Designing a minibinder against katanin p80 subunit B1

The target is rodent Katanin p80 WD40 repeat-containing subunit B1: MGSSHHHHHHSSGLVPRGSHMASMTGGQQMGRGSQQAELVDEDAMSQIRKGHDTMFVVLTSRHKNLDTVRAVWTTGDIKTSVDSAVAINDLSVVVDLLNIVNQKASLWKLDLCTTVLPQIEKLLQSKYESYVQTGCTSLKLILQRFLPLITDILAAPPSVGVDISREERLHKCRLCFKQLKSISGLVKSKSGLSGRHGSAFRELHLLMASLD

The starting binder is: RSRLRRRIRNLEEKFKFLLKILVFEVGNPPDYVVAKYIVEEALEEEEDDDDDDDDDDEEKAREARELIEEMAKAIAKALKAMERFSGLAKSSQ

Computed backbone of the complex, before any changes:
Amino acid sequence: MGSSHHHHHHSSGLVPRGSHMASMTGGQQMGRGSQQAELVDEDAMSQIRKGHDTMFVVLTSRHKNLDTVRAVWTTGDIKTSVDSAVAINDLSVVVDLLNIVNQKASLWKLDLCTTVLPQIEKLLQSKYESYVQTGCTSLKLILQRFLPLITDILAAPPSVGVDISREERLHKCRLCFKQLKSISGLVKSKSGLSGRHGSAFRELHLLMASLD
Amino acid sequence: RSRLRRRIRNLEEKFKFLLKILVFEVGNPPDYVVAKYIVEEALEEEEDDDDDDDDDDEEKAREARELIEEMAKAIAKALKAMERFSGLAKSSQ
């Protein structure tokens, strides 16, 4: 998902060559210094063009997608905005939105959790450390605010009569619990690792102890 | 020719710098003030590198400059979109 290749820092410096220019019609009769200098210049221009084309596509797509989600936000609610970001299927947009939504924890509802948890599972496995950090933050929020509620609802005895709203709430709790159990395995495996996020995963593992 | 290589190398360094901004933008809270300043400098900075006009050298240098300027504008648009997006945290929805 969203694999980006702009993480490497290897410089593509020009090889110092003579400054000779000659025809490029491909004969072995060309001046060797002139042909090599022209190839170095063409390589540098090729790298600039390739970097431009790649970055332009990424940046144009991202700003368009952010503007789309922002428009939904101004005319909709948080759930609708998150649904639109997930539907775009661009994890960078999901991260940007979650960084906002995580600051508005009081506006979270249970149905938002069922949408966000699969995204968190992707984020925790990302090669981008900031994505992992966002995922850990969102997961901690869900565990602290919703895990006690989910547990209580799942443990409650059946009520008498038909209640469609209760059935929907129970279904969402079962789904959240299943999603959290799946993530719990991932968190456990990562809690043993050293590194920048190791302490965050160990904290999450403790918060998730009641799931196993 | 050595003048063209200096121009291309200078533009490559600006390009690598803009790429570093993009990398940090993804997934980290960006320092929009610093990133915006750097992009604006890249758009405004046109150093006169002792220009003796060589038609082929000038054409390649112009193309490289245009590509980097277009990229800097795209970065500026993305940063503005992210700035507007981060402002949603303050909106009363």

All structures and binding effects described here are computed, not measured.

The first variant is Leu88Val, in the binder's third helix, and predicted binding is weaker. Leu88 rests against the target's Arg70 and Trp73, whereas with valine the binder has no reliable placement. The shorter side chain may fail to reach them, so leucine stays.

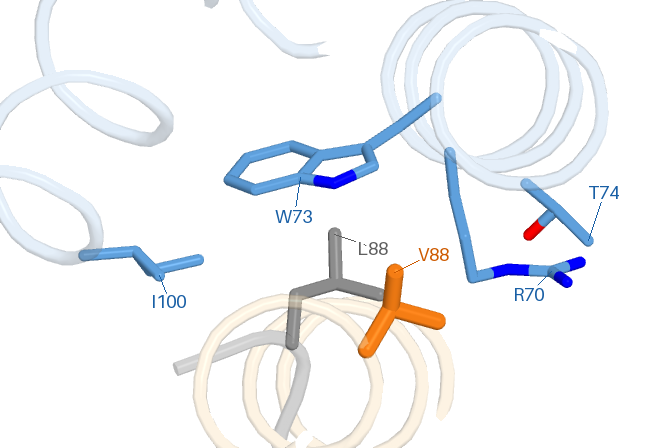
Leu88Val near target Arg70 and Trp73, with the old side chain gray, the new one orange and target residues blue. The close-ups each come from a single predicted structure, whose polar contacts are dashed; the text follows the consensus of the predictions, so the two can differ.

Gly27Tyr with Ala81Gly is predicted to impair binding. Gly27, in a binder loop, has no consistent contact, while Ala81 in the third helix meets target His63 and Leu66. The variant's position on the target is uncertain. Tyrosine could crowd the loop, or glycine could loosen the helix, and neither is kept.

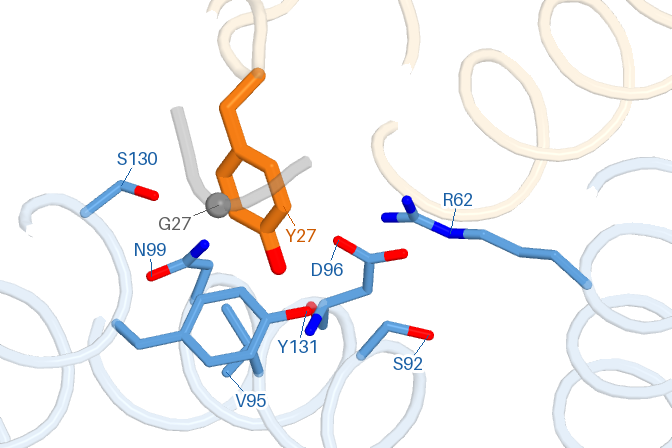
Gly27Tyr laid onto the earlier design's pose, near target Arg62, Asp96 and Asn99.

Phe85Leu, in the third helix, gives a predicted gain and becomes the best design so far. Phenylalanine contacts target Leu66, Val69, Arg70, Asp96, Leu97 and Ile100. Leucine gives up Leu66 and Asp96 but adds Trp73, and the binder resettles, forming a salt bridge from its Lys60 to target Glu42. A smaller, more flexible side chain may suit this largely hydrophobic patch better than a ring.

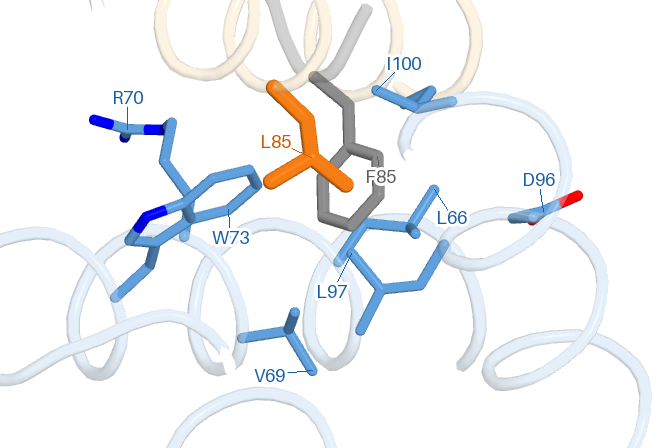
Phe85Leu among target Leu66, Val69, Arg70, Trp73, Leu97 and Ile100.

Ile8Leu and Glu12Ile, both in the first helix, are together expected to enhance affinity, and both are carried forward. Position 8 moves from target Met45 to Asp41, while position 12 keeps its contacts with Ala44 and Ile48. Swapping a charge for a hydrophobic group beside those nonpolar residues is a plausible benefit, though neither replacement is tested alone.

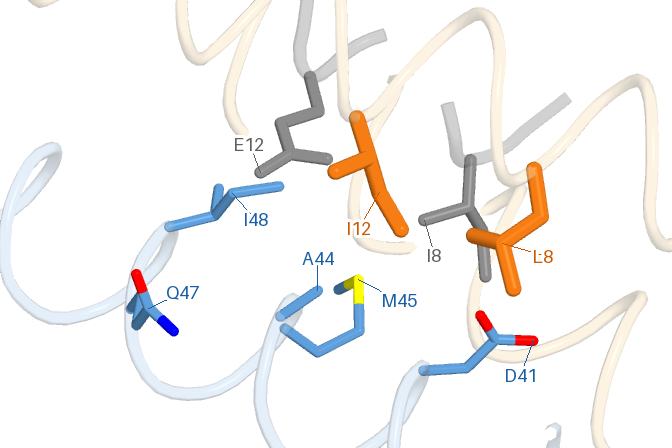
Ile8Leu and Glu12Ile beside target Asp41, Ala44, Met45 and Ile48.

Arg1Lys with Pro29Ser leaves predicted binding about the same. At the binder's tip, Arg1 only grazes target Ser34, and lysine finds no regular partner. In the second helix, serine trades proline's faint contact with target Asn99 for a hydrogen bond to Asp96. That bond may do little more than replace one to water, and the pair is not adopted.

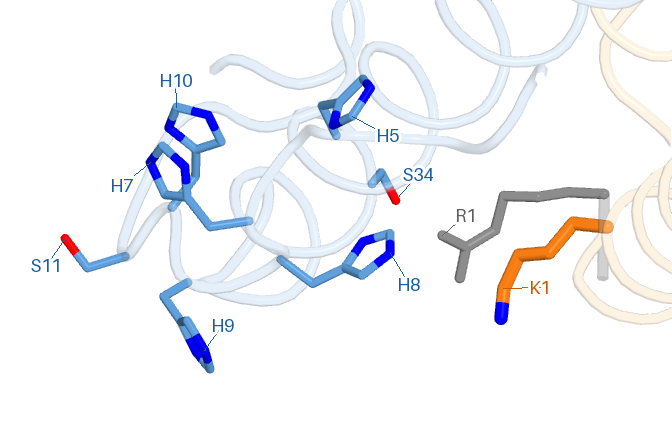
Arg1Lys near target Ser34 and the histidine stretch from His7 to His10.

Arg5Asn, in the first helix, also makes little predicted difference. Arginine forms a salt bridge with target Asp41 and hydrogen bonds to the backbone of Ala37. Asparagine merely brushes Asp41, and the binder moves. Those polar contacts appear dispensable, but Arg5 remains.

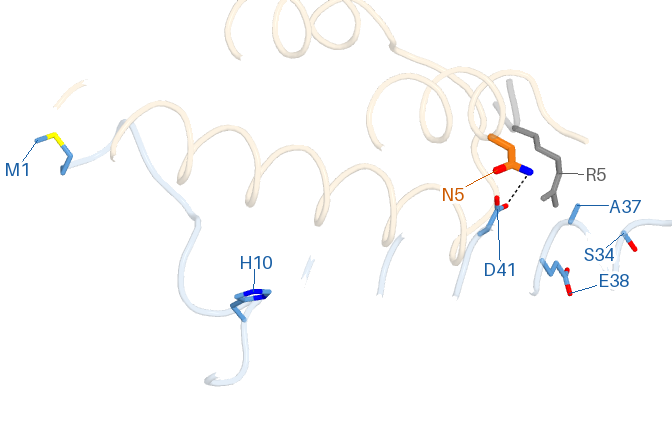
Arg5Asn beside target Ala37, Glu38 and Asp41.

With Glu63Lys, in the third helix, the binder is predicted to bind more weakly. Glutamate lies against target Met45 and Arg49 and forms a salt bridge with the latter. Lysine retains only a light touch on Met45. Losing the bridge and bringing a positive charge toward Arg49 probably explains the result, and Glu63 stays.

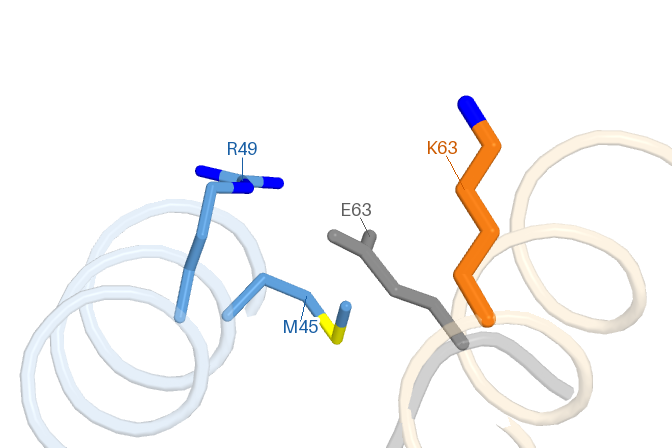
Glu63Lys next to target Met45 and Arg49.

Lys16Arg with Ile75Phe has a roughly neutral predicted effect and is set aside. In the first helix, arginine just reaches target Gln47, where lysine has no lasting contact. In the third, phenylalanine meets target Leu59 more fully than isoleucine does. The added contact brings no evident net benefit.

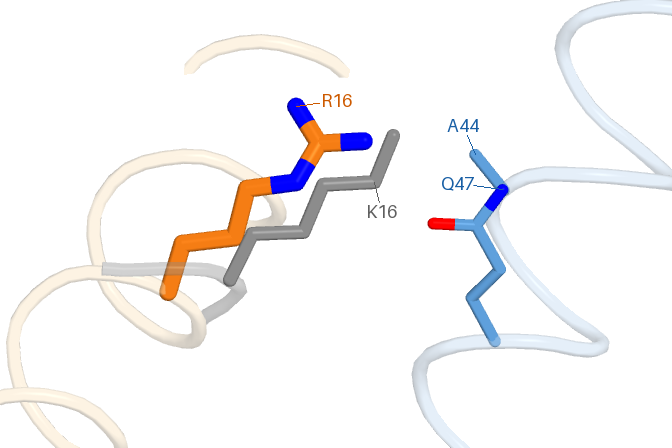
Lys16Arg near target Ala44 and Gln47.

Glu63Asp with Arg84Ile, both in the third helix, produces a large predicted loss and is dropped. Aspartate keeps the negative charge but loses the bridge to target Arg49, probably because it is too short. Isoleucine still contacts target Arg70 and removes a meeting of positive charges. The binder also moves, losing contacts with target Ala37, Asp41 and Met45. The broken bridge echoes Glu63Lys, but Arg84Ile may share the cost.

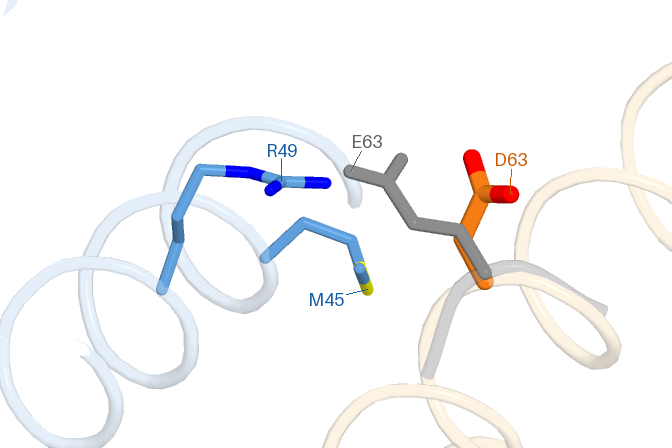
Glu63Asp beside target Met45 and Arg49.

Asp55Ser, in the acidic stretch of the third helix, leaves expected affinity essentially unchanged. Neither side chain engages the target consistently, which fits the outcome, and aspartate is retained.

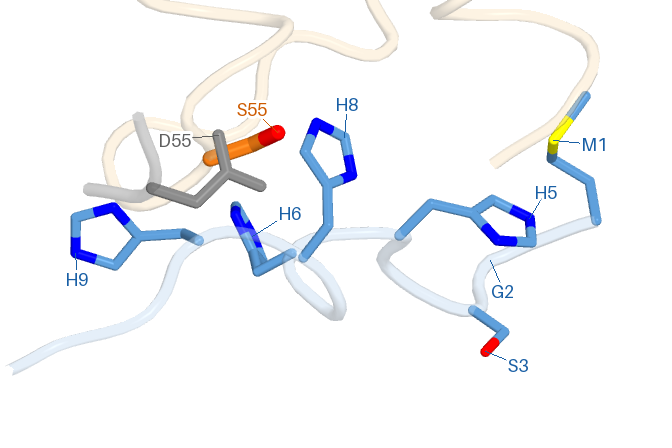
Asp55Ser with target Met1, Ser3, His5 and His6.

Leu67Trp with Lys90Leu, again in the third helix, is expected to reduce affinity and is not kept. Tryptophan preserves leucine's contacts with target Ile48, Arg49 and His52 and adds Met45, but binder Glu63 no longer lies against Arg49. Position 90 still hydrogen bonds to target Lys104 through the backbone. Crowding by the large ring is plausible, although the pair cannot establish it.

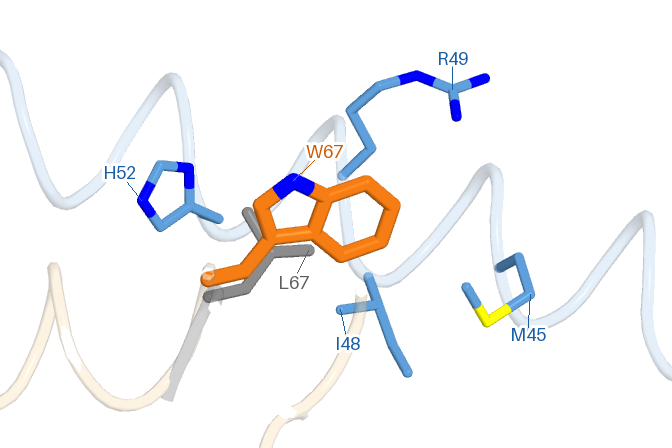
Leu67Trp among target Met45, Ile48, Arg49 and His52.

For Ala64Glu, in the same helix, predicted binding is much weaker. Alanine sits against target Met45, while glutamate finds no stable partner. The binder is displaced, and its first helix loses contacts with target Ala37, Ala44 and Met55. A longer, charged group seems to fit poorly by the methionine, so alanine stays.

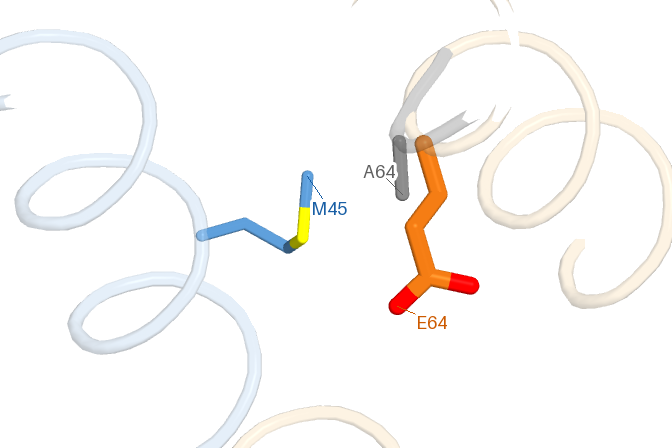
Ala64Glu next to target Met45.

Leu19Ile with Met71Ile is predicted to bind far more tightly and becomes the best design so far. In the first helix, position 19 keeps target Met55 and adds Gly51. In the third, position 71 keeps His52 and Met55 and adds Phe56. Compact, branched side chains may fit more snugly around Met55, though the credit belongs to the pair.

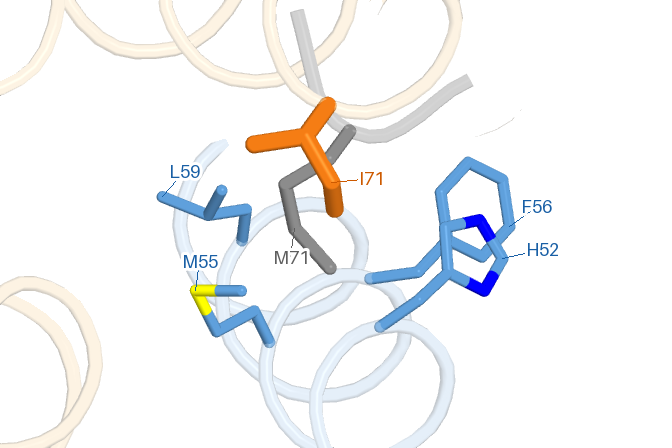
Met71Ile against target His52, Met55, Phe56 and Leu59.

Leu22His with Gly87Glu is predicted to impair binding severely, and both are discarded. In the first helix, leucine contacts target Leu59, whereas histidine meets Met55. The binder changes position, and its Leu8 and Leu11 both leave target Ile48. Position 87, in the third helix, has no regular contact either way. A polar ring on a hydrophobic surface is the likelier cause, but it is not isolated.

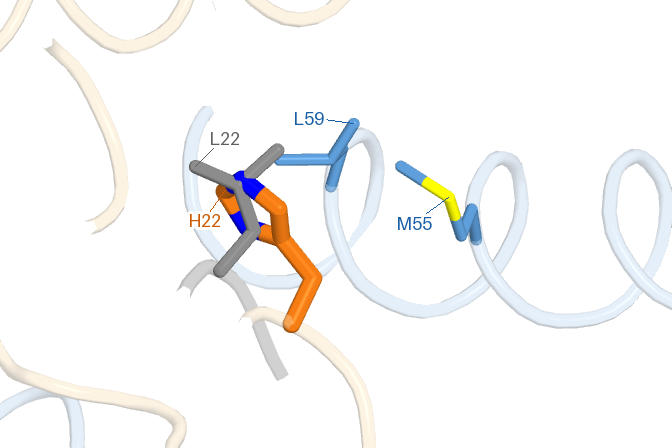
Leu22His near target Met55 and Leu59.

Leu22Ile with Lys90Arg brings no appreciable predicted change and is not carried forward. Isoleucine keeps target Leu59 and adds Val58, while binder Met82 loses target Asp96 and Ile100. Arginine preserves the backbone hydrogen bond to target Lys104. Position 22 seems to tolerate a similar hydrophobic side chain.

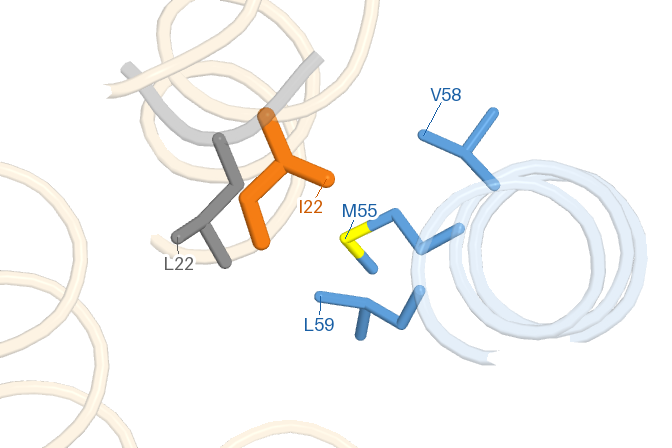
Leu22Ile beside target Met55, Val58 and Leu59.

Ile19Trp with Ala74Ile is expected to reduce affinity sharply and is rejected. Tryptophan stays on target Met55 but exchanges Gly51 for Thr54. In the third helix, Ile74 adds target Thr60 to alanine's contacts with Phe56 and Leu59. Farther along, binder Ala81 loses target His63 and binder Leu85 loses Leu97, suggesting that one or both larger residues prop the interface open.

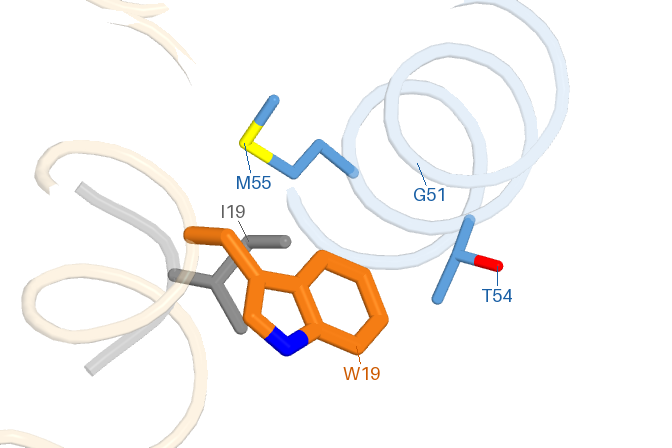
Ile19Trp near target Gly51, Thr54 and Met55.

Val23Met with Val26Ile gives a predicted loss. In the first helix, Val23 contacts target Met55 and Val58, but methionine keeps only Val58. In the following loop, isoleucine loses valine's contact with target Arg62. Either loss could matter, and both valines stay.

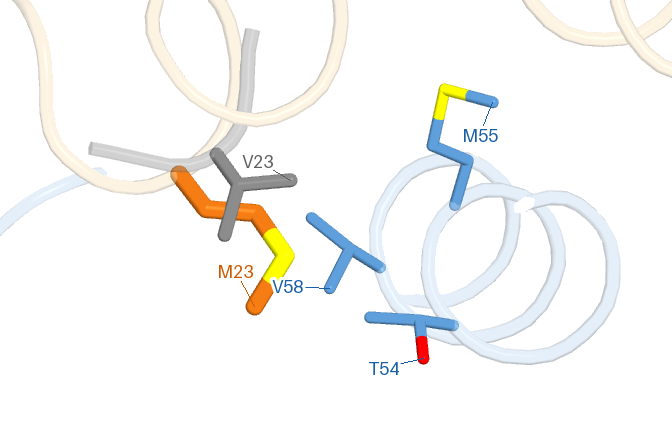
Val23Met beside target Thr54, Met55 and Val58.

The best design overall combines Ile8Leu, Glu12Ile, Leu19Ile, Met71Ile and Phe85Leu. It has a confidently modelled interface and is predicted to bind far more tightly than the start.

Its sequence is: RSRLRRRLRNLIEKFKFLIKILVFEVGNPPDYVVAKYIVEEALEEEEDDDDDDDDDDEEKAREARELIEEIAKAIAKALKAMERLSGLAKSSQ

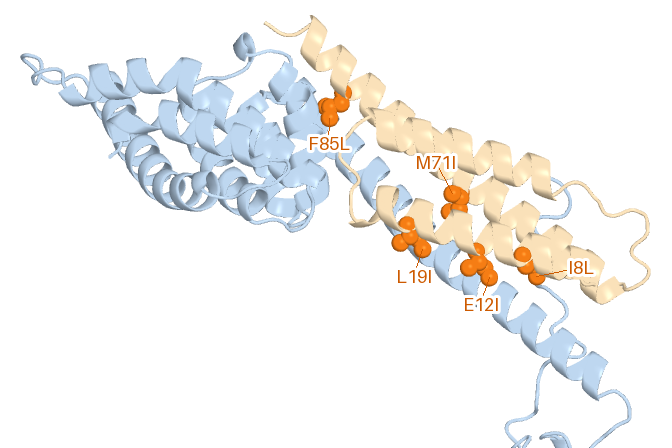
The final complex, with the target pale blue, the binder pale orange and side chains that differ from the start as orange spheres.

The predictions favor medium-sized hydrophobic side chains on the binder's first and third helices. That means Leu8 and Ile12 by target Ala44 and Ile48, Ile19 and Ile71 around target Met55, and leucine or isoleucine at 22 by target Leu59. Toward the far end, they favor Leu85 by target Trp73, Leu97 and Ile100, with Leu88 also on Trp73. Binder Glu63 appears to supply the charge and reach needed for target Arg49, and alanine is preferred to glutamate at 64.

They disfavor reversing the charge at 63 or shortening Leu88 to valine. On the less certain evidence of paired replacements, they also argue against extra bulk at 19, 23, 26, 67 and 74, histidine at 22, tyrosine at 27 and glycine at 81. Across these variants, a close fit seems to count for more than a larger side chain.